Q: A phenylalanine on one strand of the target offers a binder both its ring and its backbone. The protein is 3-hydroxyacyl-ACP dehydratase from Chitinophagaceae, and the binder is a nanobody.

The target: MLIENLYTLDSYTHEGNKIIAIITINAIHKIFAGHFPGQPVLPGVCQLQIVKEMLERGVGKPLLLSEAGVCKFLRMIDPEKTNLLTVTIDYNASAADIGCNAVISSGEVVYLKMNGNFKVLSLS

The starting nanobody: EVQLVESGGGLVQPGGSLRLSCAASGRINEIVRMGWYRQAPGKGRELVAGIDPVVGTTGYADSVKGRFTISRDNAKNTLYLQMNSLRPEDTAVYYCAFFILEYEDGVMKLKTYWGQGTLVTVSS

This is the structural model for those sequences.
Amino acid sequence: MLIENLYTLDSYTHEGNKIIAIITINAIHKIFAGHFPGQPVLPGVCQLQIVKEMLERGVGKPLLLSEAGVCKFLRMIDPEKTNLLTVTIDYNASAADIGCNAVISSGEVVYLKMNGNFKVLSLS
Amino acid sequence: EVQLVESGGGLVQPGGSLRLSCAASGRINEIVRMGWYRQAPGKGRELVAGIDPVVGTTGYADSVKGRFTISRDNAKNTLYLQMNSLRPEDTAVYYCAFFILEYEDGVMKLKTYWGQGTLVTVSS
């Protein structure tokens, strides 16, 4: 886990090219002391990293975001109010290119909508 | 507005080395991804190497692994690509790209900024 102890994976379903993951954010993680004092907010960079990690688990290979399409953070995530999140990913794999549409939500509330392309790369 | 300026391209013999630089200027918020891309004549643009600054990992295309090294100077917002053991097939225009989180109309979005490119020619 590349962002150490930021979340736990509660459930993970991978059927065909669809992934549904349920995660719990650690609301007392050290990152929230700096982001932001008195008002914890799950950083956008962490949300994108969570999507990448869920996709990596499903494809079984290390990935790097190679192209960003539409990527909108529709609401702030206060982990003290909402720490149980659903990550839904629909993807298409062609050789070393993986196209991805992802949503982070809780109930009917959507926090992140993104699409982009990932590349399978040799990590150093 | 973020601007990226590449430098360091040129003509080099097979087996030689070059170091590319990409200087970023302007209002730079949270960087999600930095990378070097290349486009050879008659081909599409491909990711060569990337850095994930959130987790500090790097990744390389298979064609350049072991020969190219991507690095960053955090203090100067400058991205580098050290290219060793260059081959004629490395001939391309090299571009840097930064994927940056920015607020636009009250919504946080991921935007991609590109440099204008620097030509690398590997020929005897």

What kind of evidence is there?

A: All structures and outcomes here are computed predictions, and none is a binding measurement. Residues are numbered sequentially along each chain, with no antibody scheme.

Q: The first trial puts glutamine in place of Thr112, a CDR3 residue that grazes the target's Ala68. What happens?

A: It ties with the starting design in silico and is set aside. Gln112 rests against Ala68 and hydrogen-bonds to its backbone, but the binder's Phe99 and Leu110 lose contact with that alanine, so gains and losses may cancel.

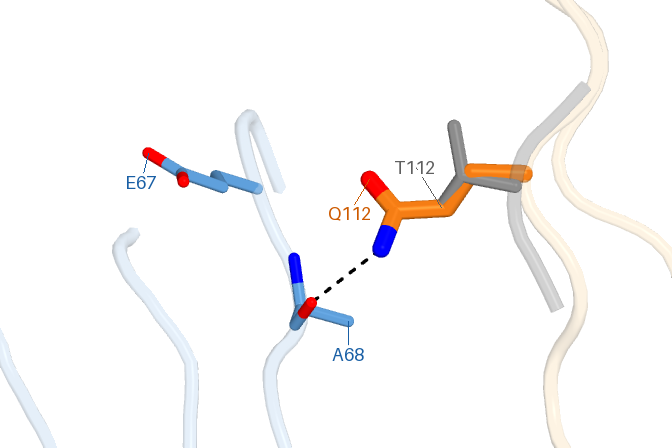
Glutamine (orange) in place of Thr112 (gray), with the target's Glu67 and Ala68 in blue. Here and below, any dashes link polar atoms that lie close in one sampled model; the description keeps to bonds found in a majority of the models.

Q: What about valine in place of Phe99? That CDR3 ring lies along the target's Leu65, Ser66, Glu67 and Ala68.

A: The variant underperforms the running best by a wide margin in silico, with no reliable binding pose predicted. Valine is probably too short to cover that stretch of strand.

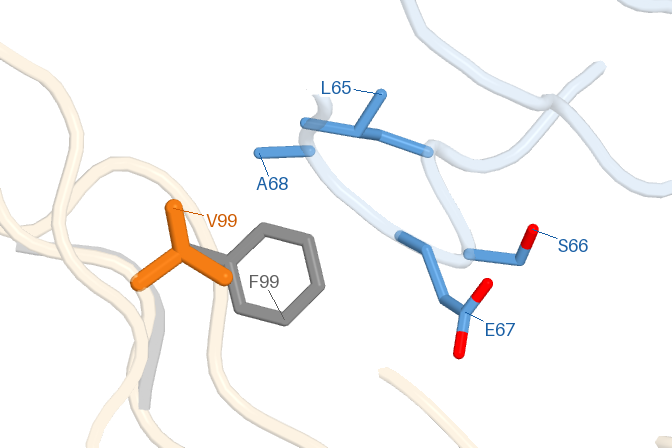
Valine in place of Phe99, beside target residues Leu65 to Ala68.

Q: Gly50 in CDR2 only brushes the target's Leu64. How does leucine in place of Gly50 fare?

A: It underperforms badly in silico, and the nanobody cannot be placed with confidence. A side chain here may crowd the surface around Leu64 and disturb how the proteins meet.

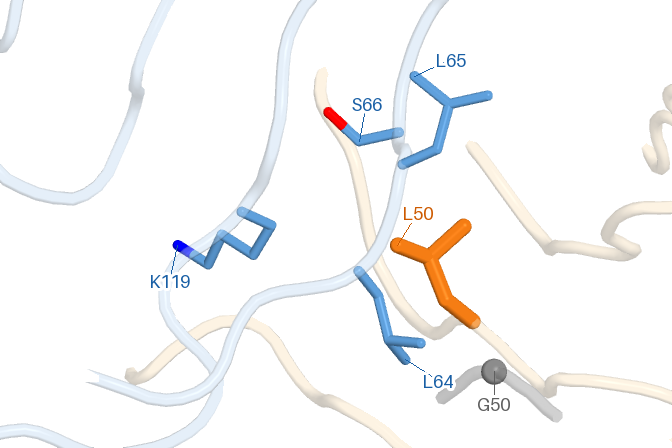
Leucine in place of Gly50, with the target's Leu64, Leu65, Ser66 and Lys119.

Q: Met108 in CDR3 leans on the target's Phe73, and their backbones are hydrogen-bonded. What does arginine in place of Met108 do?

A: In silico it underperforms severely, leaving no dependable pose to inspect. One possible cause is repulsion between arginine and the target's nearby Lys72.

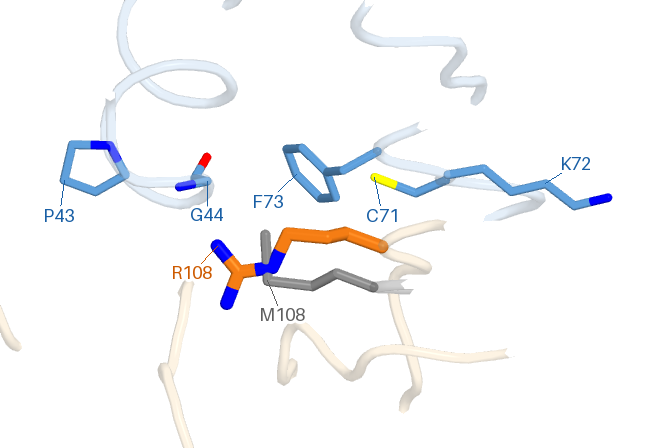
Arginine in place of Met108, overlaid on the earlier design's pose near the target's Cys71, Lys72 and Phe73.

Q: And lysine in place of Gly59, a CDR2 residue in faint contact with the target's Leu121 and Ser122?

A: That greatly underperforms in silico, and its pose is uncertain. The binder's adjacent Tyr60 pairs its backbone with Ser122, and a long, charged side chain might obstruct so close an approach.

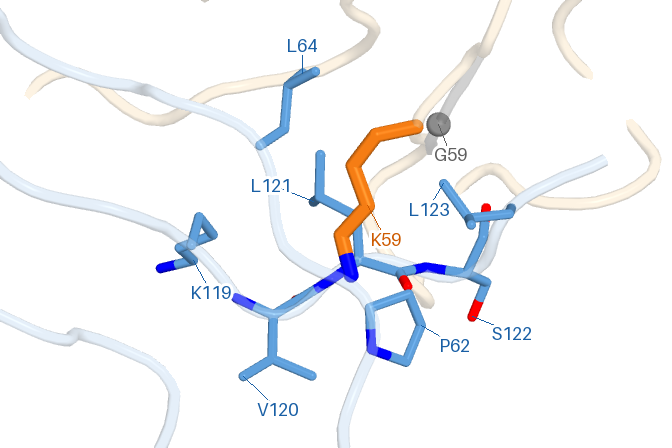
Lysine in place of Gly59, overlaid on the earlier design's pose near the target's Leu64 and Lys119 to Leu123.

Q: Glu30 in CDR1 sits against Val45, in a target helix. What comes of threonine in place of Glu30?

A: It outperforms the starting design in silico and becomes the running best. Thr30 still meets Val45, and the framework's Leu47 gains contact with the target's Lys119. A small, uncharged residue may suit the nonpolar valine better, though the contacts do not settle the cause.

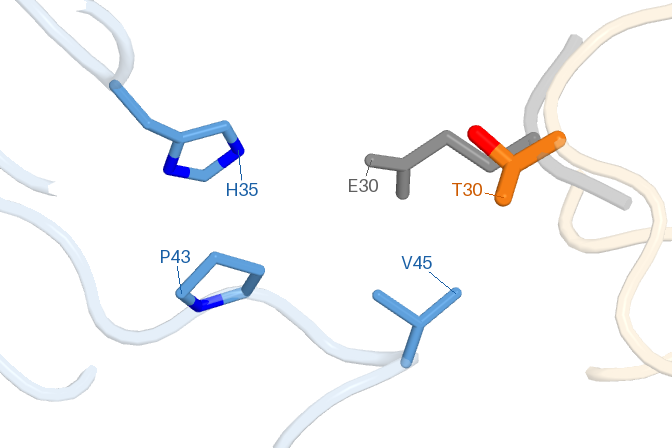
Threonine in place of Glu30, with the target's His35, Pro43 and Val45.

Q: The binder's Val54, in CDR2, also touches Val45. What about alanine in place of Val54?

A: The two designs are about level in silico, so valine stays. Ala54 only skims the target's Leu2 and Val45, which suggests that snug packing at this position adds little.

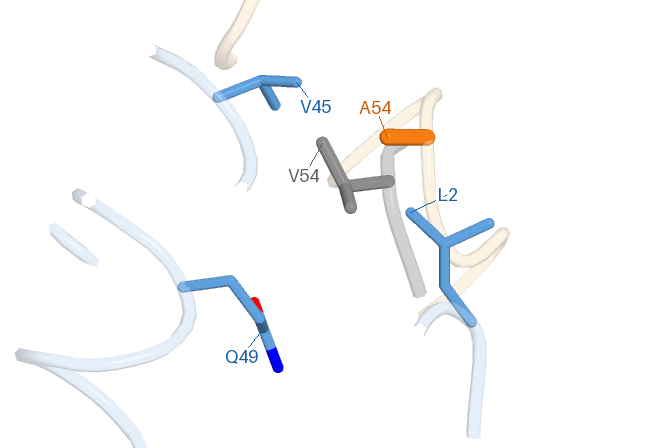
Alanine in place of Val54, near the target's Leu2, Val45 and Gln49.

Q: Back at the binder glycine that brushes the target's Leu64, how does valine in place of Gly50 do?

A: It underperforms the running best heavily in silico, with no trustworthy pose. Since leucine behaves alike, the likely lesson is that this fit works best without a bulky side chain at position 50.

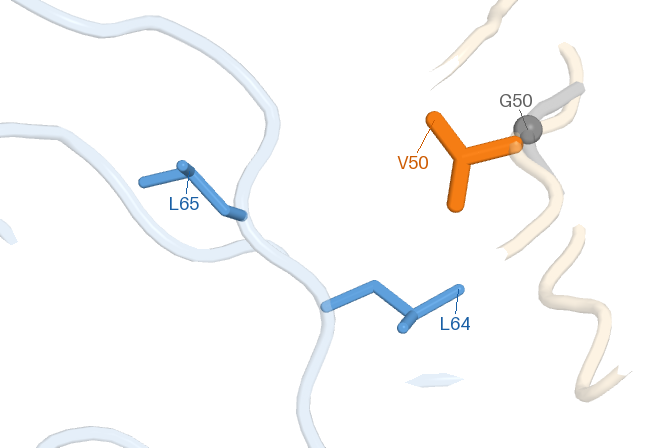
Valine in place of Gly50, beside the target's Leu64 and Leu65.

Q: Arg33 in CDR1 rests on the target's Leu64. What follows from valine in place of Arg33?

A: This change outperforms in silico and is carried forward with Thr30. Val33 keeps the Leu64 contact, and the framework's Lys65 now reaches the target's Ser124. Valine plausibly suits a leucine neighbour, and it removes a positive charge that lies near the target's Lys52 in the starting model.

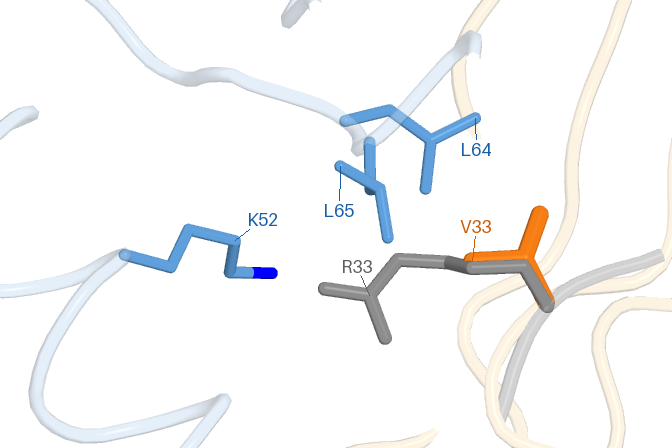
Valine in place of Arg33, with the target's Lys52, Leu64 and Leu65.

Q: The next trial combines threonine in place of Val54, threonine in place of Phe99, glycine in place of Leu101 and phenylalanine in place of Tyr103. On the target, Val54 meets Leu2 and Val45, Phe99 covers Leu65 to Ala68, Leu101 contacts Gly44, Val45 and Phe73, and Tyr103 grazes Met76. What is the result?

A: Together they underperform sharply in silico, and no pose is reliable. Stripping the large hydrophobic side chains from CDR3 positions 99 and 101 is a likely cause, but the trial isolates no single change.

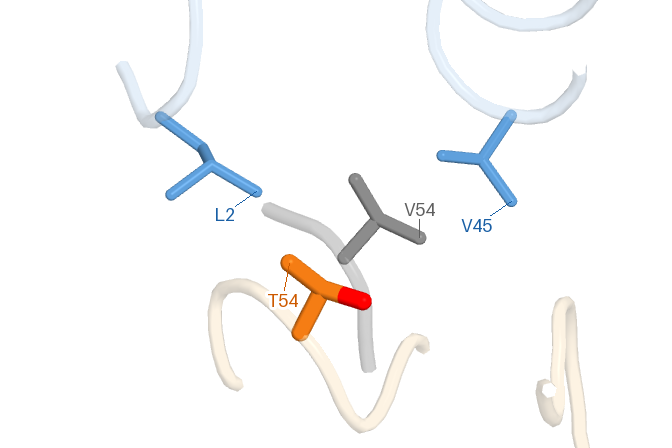
Threonine in place of Val54, overlaid on the earlier design's pose beside the target's Leu2 and Val45.

Q: Another set has phenylalanine in place of Gly50, arginine in place of Thr57, valine in place of Phe99 and valine in place of Leu110. Gly50 and Phe99 sit as before, and Thr57 in CDR2 has no consistent partner. Leu110 in CDR3 nestles against the target's Leu48, Ala68 and Cys71, pairing backbones with the cysteine. How does it fare?

A: In silico, the set underperforms by a long way. Phe50 finds room against the target's Leu64 and Leu121, Arg57 skims Pro62, and Val110 touches the leucine's partners plus Phe73 but lacks the backbone bond. Val99 reaches only Leu65, and the framework's Tyr37 loses its hydrogen bond to the target's Ser66. Valine at 99 is very costly alone, so it probably contributes.

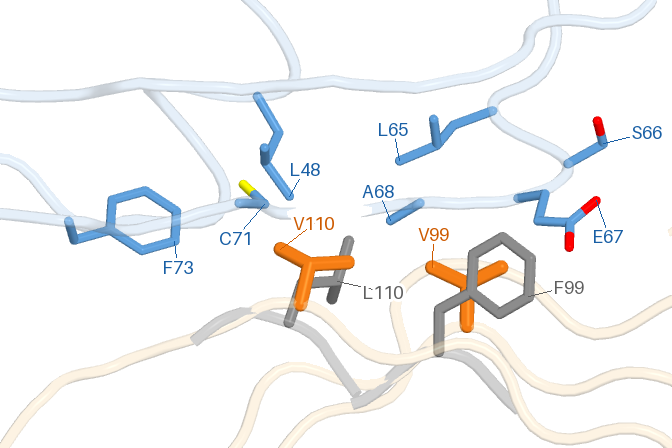
Valine in place of both Leu110 and Phe99, with the target's Leu48, Leu65 to Ala68, Cys71 and Phe73.

Q: Now take isoleucine in place of Asp52, threonine in place of Val55, glutamate in place of Met108 and valine in place of Lys109. In CDR2, Asp52 forms a salt bridge with the target's Lys52, while Val55 lightly touches its Met1, Leu2, Gln49 and Lys52. In CDR3, Met108 pairs with the target's Phe73, and Lys109 lies against its Lys72. What happens?

A: The combination outperforms the running best in silico, and all four changes are kept. Ile52 trades the salt bridge for packing against Lys52 and Leu64, and Thr55 meets Ile3 and Gln49. Glu108 and Val109 preserve the earlier contacts, while the binder's Thr58 gains a backbone bond with the target's Ser124. Removing a positive charge and adding a negative one near Lys72 may help, but no change can be credited alone.

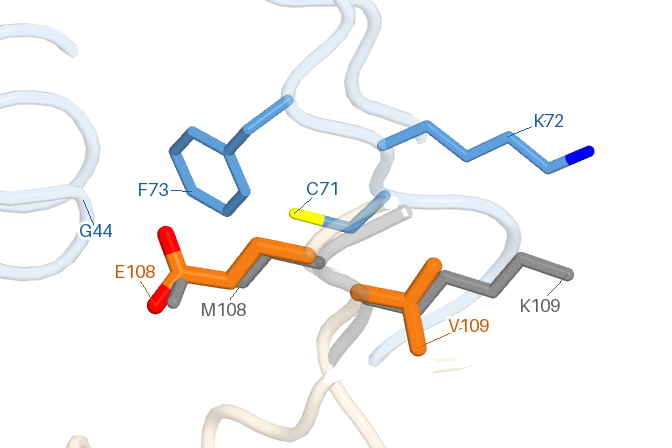
Glutamate in place of Met108 and valine in place of Lys109, with the target's Gly44, Cys71, Lys72 and Phe73.

Q: What about isoleucine in place of Val54, valine in place of Thr55, serine in place of Phe99 and tryptophan in place of Glu108? On the target, Val54 touches Val45, Thr55 meets Ile3 and Gln49, Phe99 spans Leu65 to Glu67, and Glu108 pairs with Phe73.

A: This variant strongly underperforms in silico. Ile54 retains Val45, Val55 retains Gln49 but not Ile3, and Trp108 keeps both the packing and the backbone bond with Phe73. Ser99 has no stable hold on the target, making the missing ring the leading suspect, though the other changes may share the blame.

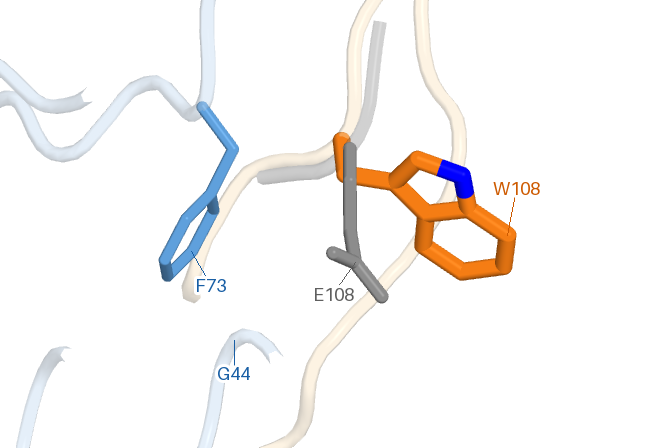
Tryptophan in place of Glu108, beside the target's Gly44 and Phe73.

Q: How does proline in place of Glu108 do, at that same backbone pairing with the target's Phe73?

A: It underperforms the running best in silico. Pro108 still touches Phe73, but the backbone bond is gone, as are Leu110's bond to the target's Cys71 and Val109's contact with its Lys72. Proline has no amide hydrogen to donate and constrains the chain, which probably loosens this whole stretch of CDR3.

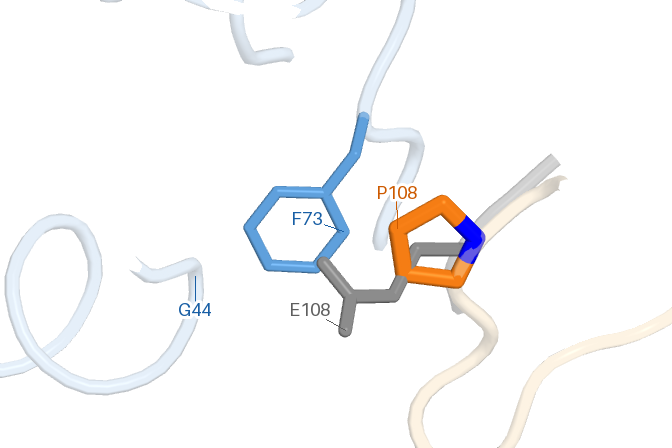
Proline in place of Glu108, with the target's Gly44 and Phe73.

Q: And glycine in place of Leu110, which lies against the target's Leu48, Ala68 and Cys71 and bonds to the cysteine's backbone?

A: In silico, glycine underperforms leucine. The backbone bond survives, but the side-chain packing disappears. The binder's Phe99 picks up Ala68 and Cys71 while leaving Ser66, and Tyr37 loses its hydrogen bond there. The leucine seems to fill a hydrophobic hollow and keep its neighbours in position.

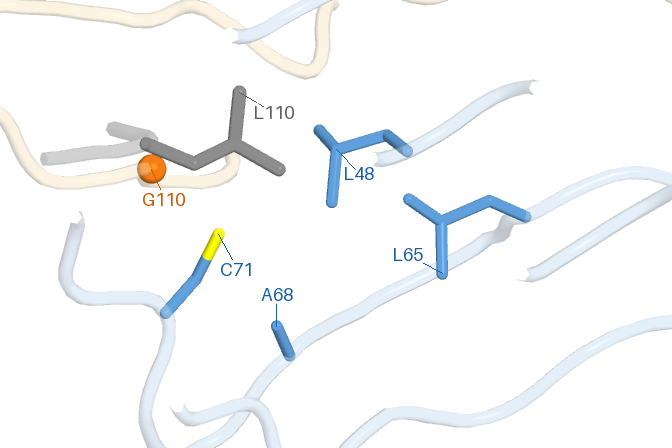
Glycine in place of Leu110, with the target's Leu48, Leu65, Ala68 and Cys71.

Q: Which design is best overall?

A: The one carrying Thr30, Val33, Ile52, Thr55, Glu108 and Val109. It far outperforms the start in silico, and its interface is predicted with confidence.

Its sequence: EVQLVESGGGLVQPGGSLRLSCAASGRINTIVVMGWYRQAPGKGRELVAGIIPVTGTTGYADSVKGRFTISRDNAKNTLYLQMNSLRPEDTAVYYCAFFILEYEDGVEVLKTYWGQGTLVTVSS

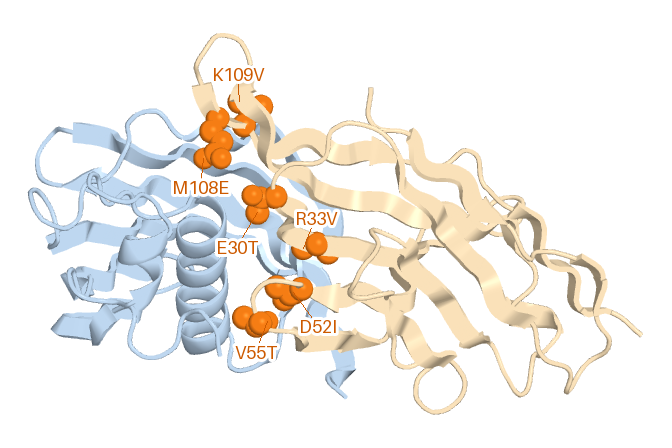
The final complex, with the target pale blue, the binder pale orange and the side chains that differ from the start as orange spheres.

Q: So what does this target want from a binder?

A: The predictions favor a CDR3 with large hydrophobic side chains: Phe99 over the target's Leu65 to Glu67, Leu110 against Leu48, Ala68 and Cys71, and probably Leu101 against Val45 and Phe73. They also favor backbone pairing from binder positions 108 and 110 to the target's Phe73 and Cys71. The binder's Thr58 and Tyr60 pair similarly with the target's tail, though no trial changes them.

In CDR1, the predictions prefer compact, uncharged residues at 30 and 33. Ile52, Thr55, Glu108 and Val109 are favored as a group, so the salt bridge to the target's Lys52 appears dispensable, and position 54 tolerates alanine. They disfavor bulk at binder position 50, lysine at 59, arginine or proline at 108, and shrinking Phe99 or Leu110.